Variants of a minibinder against a YlxR domain-containing protein

The target was a YlxR domain-containing protein from Actinomycetes, and the sequence used may represent one domain of it.

Target sequence: MAQREGAGIRTRSTGVRGGTHEPIRTCIGCRTRTWASDLLRVVAEDGSRTVPDPRRRRPGRGAWLHPDTACLRSAERRRAFSRALRVQGQLDSTTVQAYVEQVAHEQADARVSRARQLKEAGRPVMNQP

The binder was a 63-residue minibinder that met the target with two helices.

Starting sequence: DDYDIKSIEKFIEMIKYFGKDLNDIKSELEKGNGAKAKDLLIFLYYIILDVLTDMEMLIERIQ

Predicted starting complex, target first:
């Protein structure tokens, strides 16, 4: 018997991350299960478009996605948003695409800045007589 | 409460959708499209796991 009873109901689809209890969710792009904090929650709005929900405060049914262009493109190709969110017809993913592109842009800027810092740190020290 | 009742109604709708998904998978198997049927079943499996997570969270909320 593997039942572990505590003061409350033990959840099946959660784990401990950094000392806190956190849900494990599936990315609808690559189908990898991971911590919800590594994924973008996406909801349907007005039955016609997807909306990013990075703070997880929007009501309703959610889908989860790695916030990168590869997983977004895979989800779009498979029509995964409509299937996961149970909306008839094609959902407009333009707003989610803009969010994912902004994340990619911010990461590219940080990488350029770090590369520039490493270049300057590798400069020879100027010798003075 | 009203949020909790609406959450149960959403689970009822999801159960109806699971039935439709399984009928689609059955149809692909009848057509000999085993690879497509497997892909659809894997997707459904993960959707069900996420619904179970939502149920666990609702259980914690109700008490």

The site on the target included Arg25, Thr26, Arg31 and Arg33 in strands, Arg78, Ala80, Arg83 and Ala84 in helical structure, and Ser13, Arg61 and Arg86 in loops. Every structure and outcome described here reflects a computed view of the interface, not a laboratory measurement. Each mutant was made from, and compared with, the best design up to that point, called the parent sequence. All changes were in the binder.

The first mutant carried p.Met14Asp, and its predicted affinity was far higher than that of the parent sequence. Met14, in the binder's first helix, had rested against target Arg61, whereas aspartate formed a salt bridge with it. Binder Asp24 also gained a salt bridge to target Arg83, although binder Lys10 now lay near the like charge of Arg61. Giving the arginine a negative partner probably accounted for the gain, and the change was carried forward.

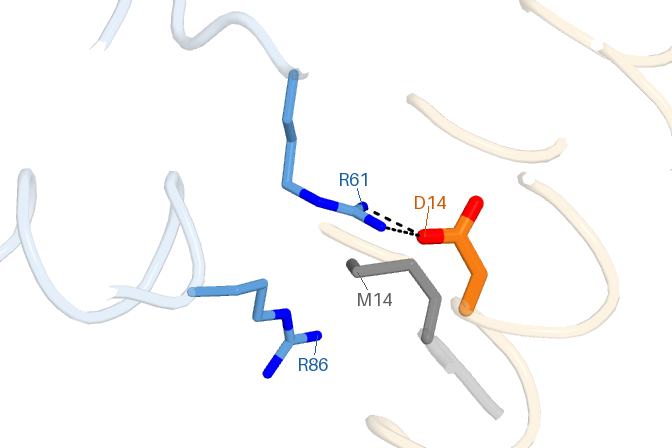
The p.Met14Asp change near target Arg61 and Arg86, with the old side chain in gray, the new one in orange and target residues in blue. In every panel, a dashed line is a polar contact in that particular model; some don't hold up in repeat predictions, and the text doesn't count them.

The change p.Asp21Gly greatly weakened predicted binding. Asp21, further along the first helix, had formed salt bridges with target Arg83 and Arg86, and glycine kept no lasting contact. The loss of both charge pairs was the likely cause, perhaps compounded by glycine's tendency to loosen a helix.

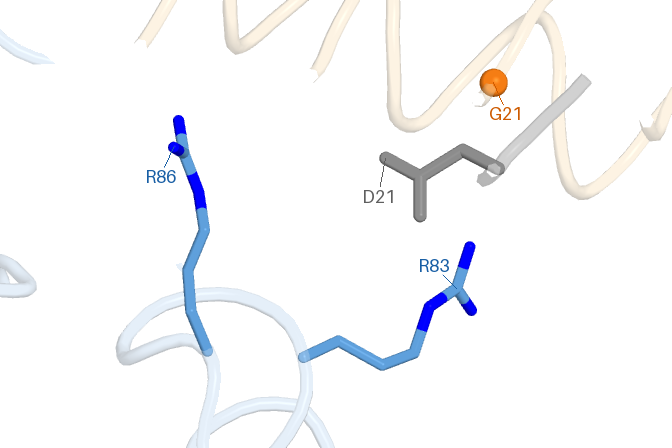
The p.Asp21Gly change with target Arg83 and Arg86.

In the p.Thr53Arg mutant, computed affinity decreased sharply. Thr53, in the second helix, had fitted against target Ser13, Pro23 and Arg25 and hydrogen-bonded to Arg33 and the Ile24 backbone. Arginine bonded instead to the backbone of target Ser13 and Glu22, while binder Asp50 and Glu56 each lost a hydrogen bond. A long, positive side chain seemed ill suited to a spot beside two target arginines.

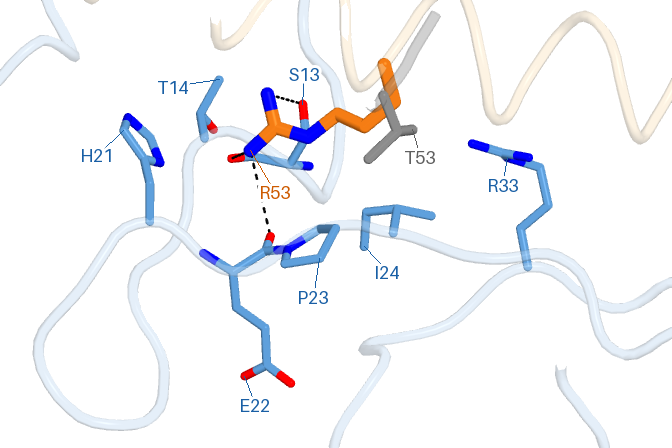
The p.Thr53Arg change among target residues including Ser13, Glu22, Ile24 and Arg33.

With p.Ile42Glu in place, the binder was predicted to outbind the parent sequence. Ile42, in the second helix, had only leaned on target Arg31, but glutamate paired with its charge. Elsewhere, binder Ile47 gained contact with target Ala84, and binder Asp24 lost its salt bridge to target Arg83. Arg31 apparently favored an acidic partner over a hydrophobic one at this position. Glu42 joined Asp14 in the parent sequence.

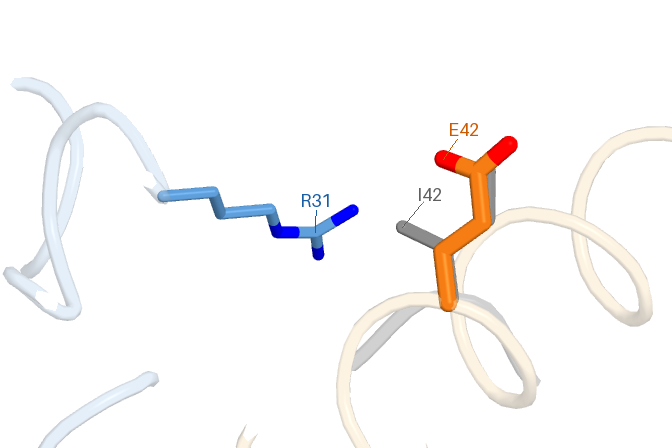
The p.Ile42Glu change beside target Arg31.

For this binder, p.Asp21Leu severely hindered modelled binding. Leucine gave up the salt bridges to target Arg83 and Arg86 and found no stable contact of its own. A new bridge from binder Asp14 to target Arg86 did not compensate. Since leucine suits helices well yet also fared badly, the missing carboxylate was the simplest explanation for both replacements of Asp21.

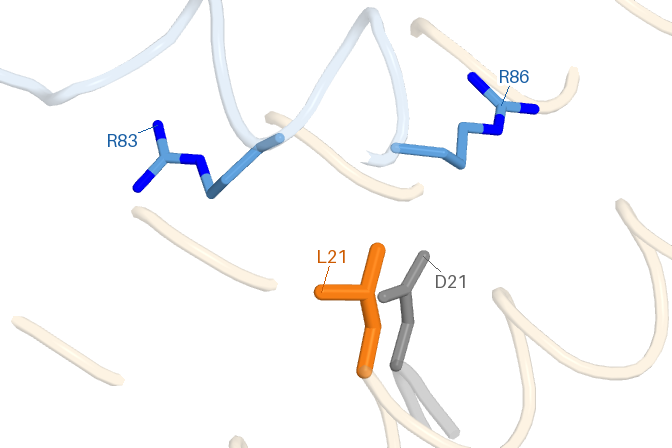
The p.Asp21Leu change with target Arg83 and Arg86.

The p.Asp54Glu mutant had a lower predicted affinity than the parent sequence. Both acids formed a salt bridge from the second helix to target Arg25, but with glutamate, binder Asp50 lost its backbone hydrogen bond to that arginine. The extra methylene group may have shifted Arg25, which would show how reach can matter even when charge is conserved.

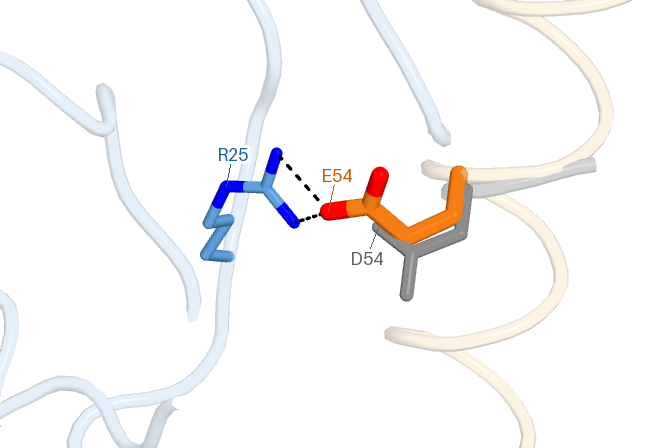
The p.Asp54Glu change beside target Arg25.

The change p.Phe43Glu left computed binding essentially unchanged. The phenyl ring, on the second helix, had lain against target Ile28, Arg31, Ala80, Arg83 and Ala84. Glutamate surrendered most of that packing but formed salt bridges with target Arg31, Arg78 and Arg83. The two kinds of interaction appeared to balance, and Phe43 was retained.

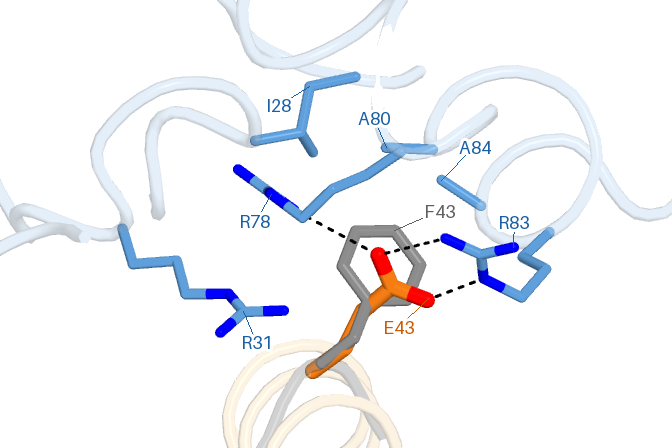
The p.Phe43Glu change among target Ile28, Arg31, Arg78, Ala80, Arg83 and Ala84.

In the p.Asp14Leu mutant, predicted affinity fell steeply. The salt bridge to target Arg61 gave way to simple packing, much as with the original methionine. Binder Lys10 no longer sat near the like charge of Arg61, but any relief was insufficient. Two hydrophobic residues had now fared far worse than aspartate, suggesting that position 14 depended on charge.

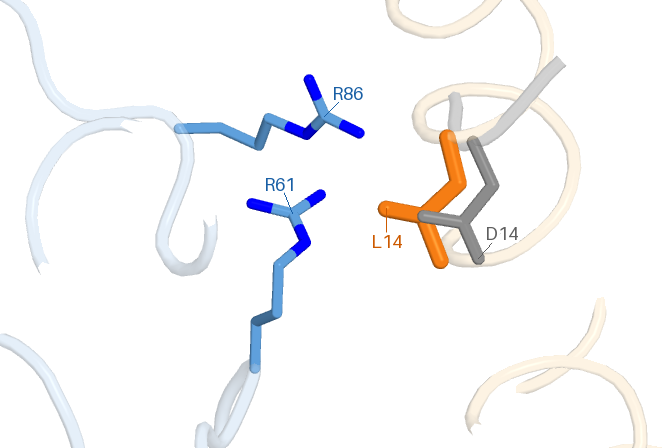
The p.Asp14Leu change with target Arg61 and Arg86.

With p.Glu13Asp in place, the binder was expected to match the parent sequence. Either side chain at this first-helix position only grazed target Arg61, so shortening the acid probably had little to disturb. The change was not kept.

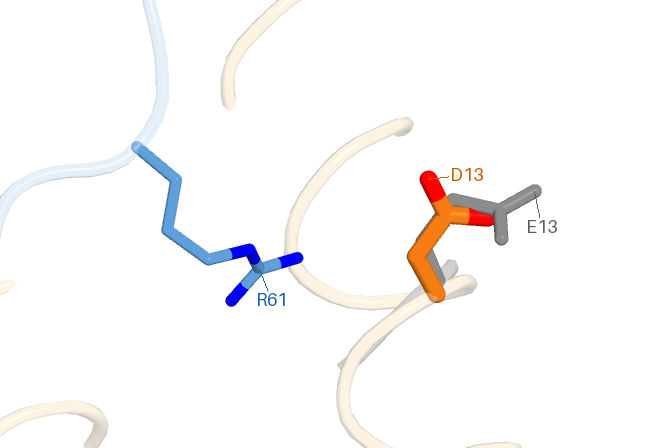
The p.Glu13Asp change near target Arg61.

Together, p.Phe18Glu and p.Leu40Tyr hindered predicted binding. Position 18, in the first helix, remained in marginal contact with target Arg86, and tyrosine at position 40, in the second, lay against target Arg83 as leucine had. These contacts did not explain the decline, and neither change could be singled out.

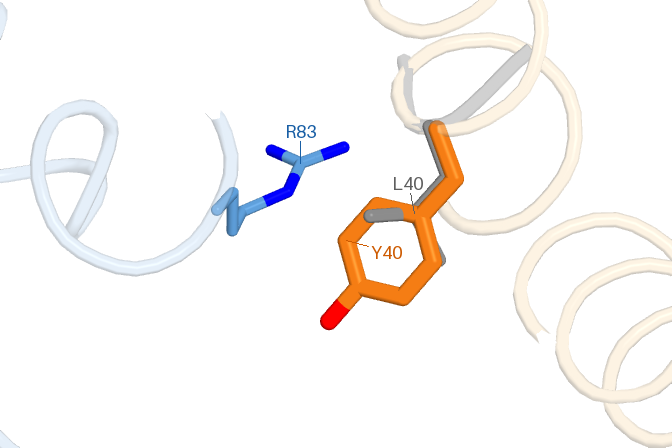
The p.Leu40Tyr change beside target Arg83.

The modelled affinity of the p.Thr53His mutant was about the same as that of the parent sequence. Histidine kept the contact with target Pro23 and the hydrogen bond to the Ile24 backbone, although it lost touch with Ser13 and Arg25. Being shorter than arginine and mostly uncharged, it may have been easier to accommodate here. Thr53 stayed.

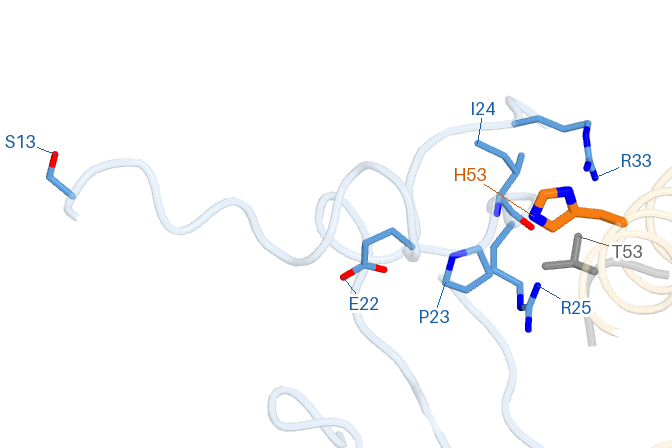
The p.Thr53His change among target residues including Ser13, Pro23, Ile24 and Arg25.

The change p.Ile62Met made no appreciable difference to predicted binding. Position 62 lay near the end of the second helix, where neither side chain consistently reached the target. A neutral result fitted that location, and isoleucine was retained.

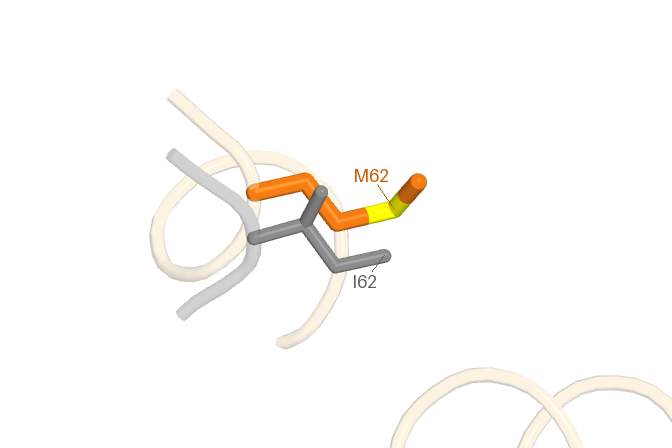
The p.Ile62Met change, with no target residue close enough to be drawn.

In the mutant combining p.Lys10Leu and p.Tyr17Met, both in the first helix, computed affinity decreased. Lys10 had touched target Arg61 despite their shared positive charge, whereas leucine lay against target Gly60. Methionine, like tyrosine before it, contacted target Arg86. The loss of lysine's packing or of tyrosine's flat ring may have outweighed the removal of a repulsion, but the two effects could not be separated.

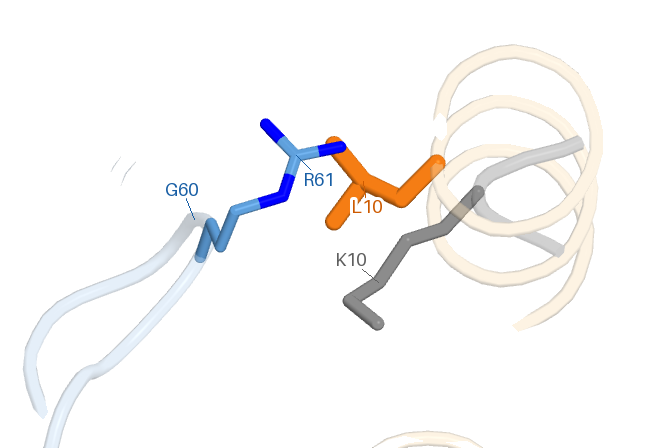
The p.Lys10Leu change with target Gly60 and Arg61.

With p.Asp14Gly and p.Leu40Tyr in place, the binder was predicted to fall far short of the parent sequence. It could not be placed reliably on the target, so its new contacts were unknown. Previously, Asp14 had paired with target Arg61 and Leu40 had touched target Arg83. Removal of the acid was a plausible cause, but Tyr40 had also appeared in another weaker mutant and may have contributed.

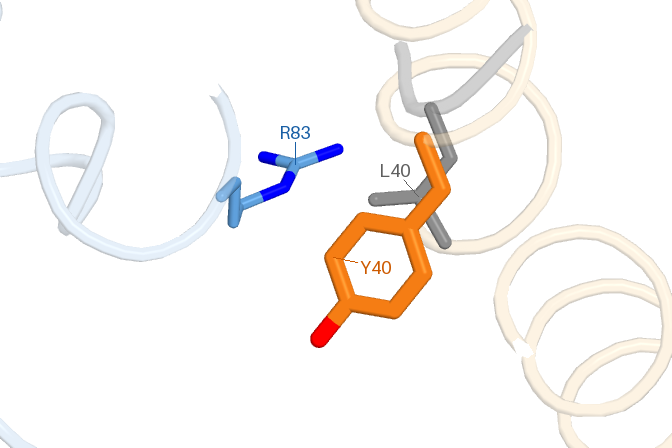
The p.Leu40Tyr change with target Arg83.

The pairing of p.Phe18Tyr with p.Asp50Ala greatly hindered modelled binding. Position 18 still only brushed target Arg86. Asp50, in the second helix, had formed a salt bridge with target Arg33, hydrogen bonds to the side chain and backbone of Thr26, and a bond from its own backbone to Arg25. Alanine retained only a faint contact with Arg25. Losing this network was the likelier cause, although neither change was tested alone.

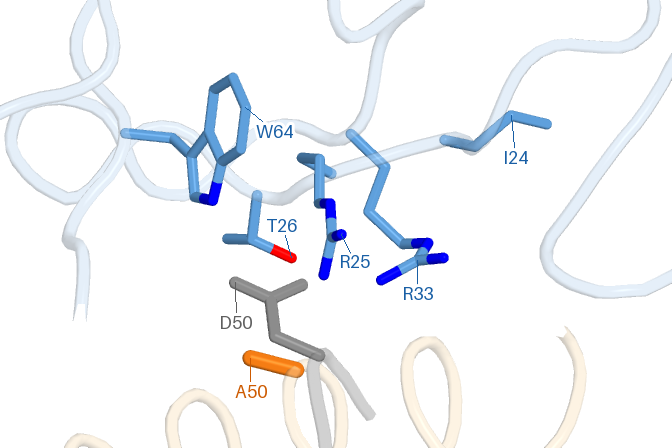
The p.Asp50Ala change among target Ile24, Arg25, Thr26, Arg33 and Trp64.

The mutant carrying p.Asp39Tyr and p.Tyr46Gly, both in the second helix, had a higher predicted affinity than the parent sequence. Tyr39 lay against target Arg31 and Arg78, replacing aspartate's salt bridges to them. Gly46 gave up tyrosine's packing against target Thr26, Arg31 and Arg33, but its backbone hydrogen-bonded to Thr26. Removing the bulky ring may have let the helix approach the target strand, while the new ring may have offered the arginines a broad surface. Neither change could be credited alone, and both were carried forward.

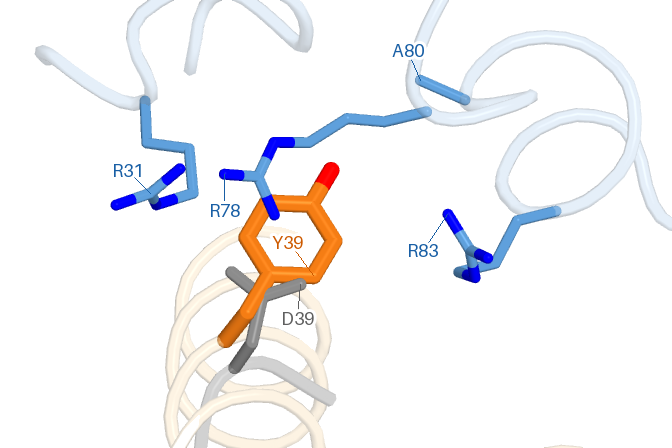
The p.Asp39Tyr change among target Arg31, Arg78, Ala80 and Arg83.

The change p.Leu52Tyr left predicted binding about where it was. Leucine, in the second helix, had scarcely reached target Ser13, and tyrosine made fuller contact. Extra packing against a small, polar loop residue apparently added little, and the change was not adopted.

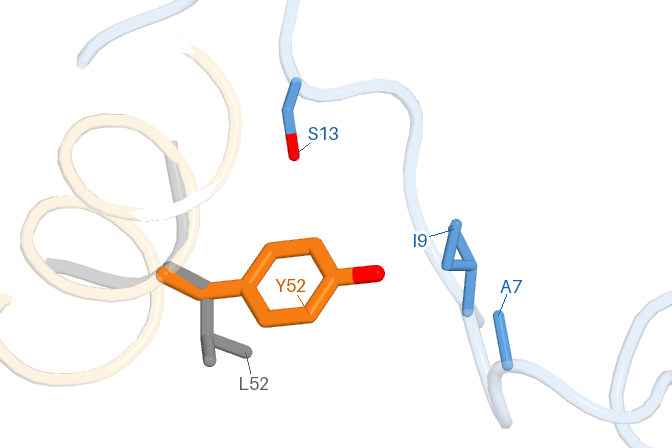
The p.Leu52Tyr change with target Ala7, Ile9 and Ser13.

In the p.Met57Leu mutant, computed affinity was maintained. Leucine preserved this second-helix position's contact with target Pro23 and added one with Thr14, while binder Thr53 regained a hydrogen bond to the backbone of target Ile24. Either hydrophobic side chain seemed adequate, and Met57 remained.

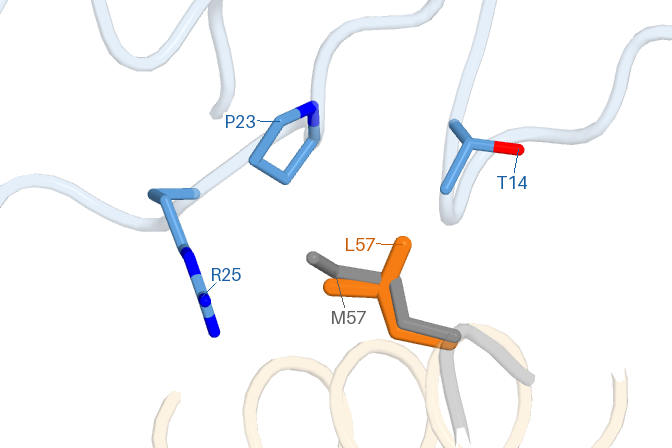
The p.Met57Leu change with target Thr14, Pro23 and Arg25.

The best design of the series therefore carried p.Met14Asp, p.Asp39Tyr, p.Ile42Glu and p.Tyr46Gly, and it was predicted to bind far better than the starting design.

Final sequence: DDYDIKSIEKFIEDIKYFGKDLNDIKSELEKGNGAKAKYLLEFLYGIILDVLTDMEMLIERIQ

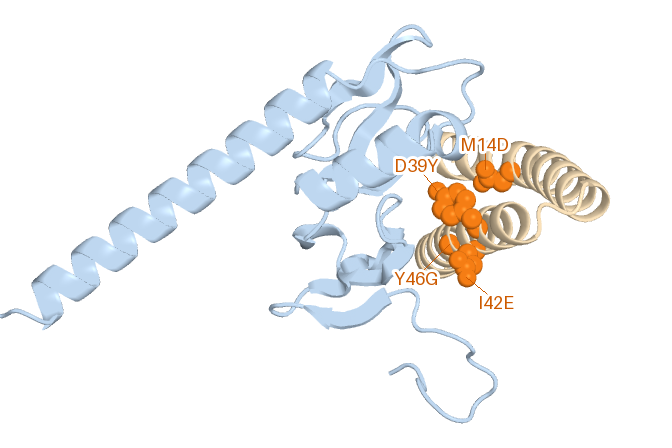
The whole final complex, with the target in pale blue, the binder in pale orange and the side chains that differ from the start as orange spheres.

Overall, the predictions favored a binder that met the target's arginines with well-placed acids. On the first helix, these were Asp14 opposite target Arg61 and Asp21 opposite target Arg86. On the second, they were Glu42 at target Arg31, aspartate rather than glutamate at position 54 for target Arg25, and probably Asp50 at target Thr26 and Arg33. Charge was not required everywhere: Tyr39 and Gly46 were favored as a pair, position 43 accepted phenylalanine or glutamate, and position 53 accepted threonine or histidine. Binder positions 13, 52, 57 and 62 tolerated the replacements tried. The predictions argued against hydrophobic residues at positions 14 and 21, glycine at 21 and arginine at 53, and, on the weaker evidence of paired changes, for caution in replacing Lys10, Tyr17, Phe18, Leu40 or Asp50.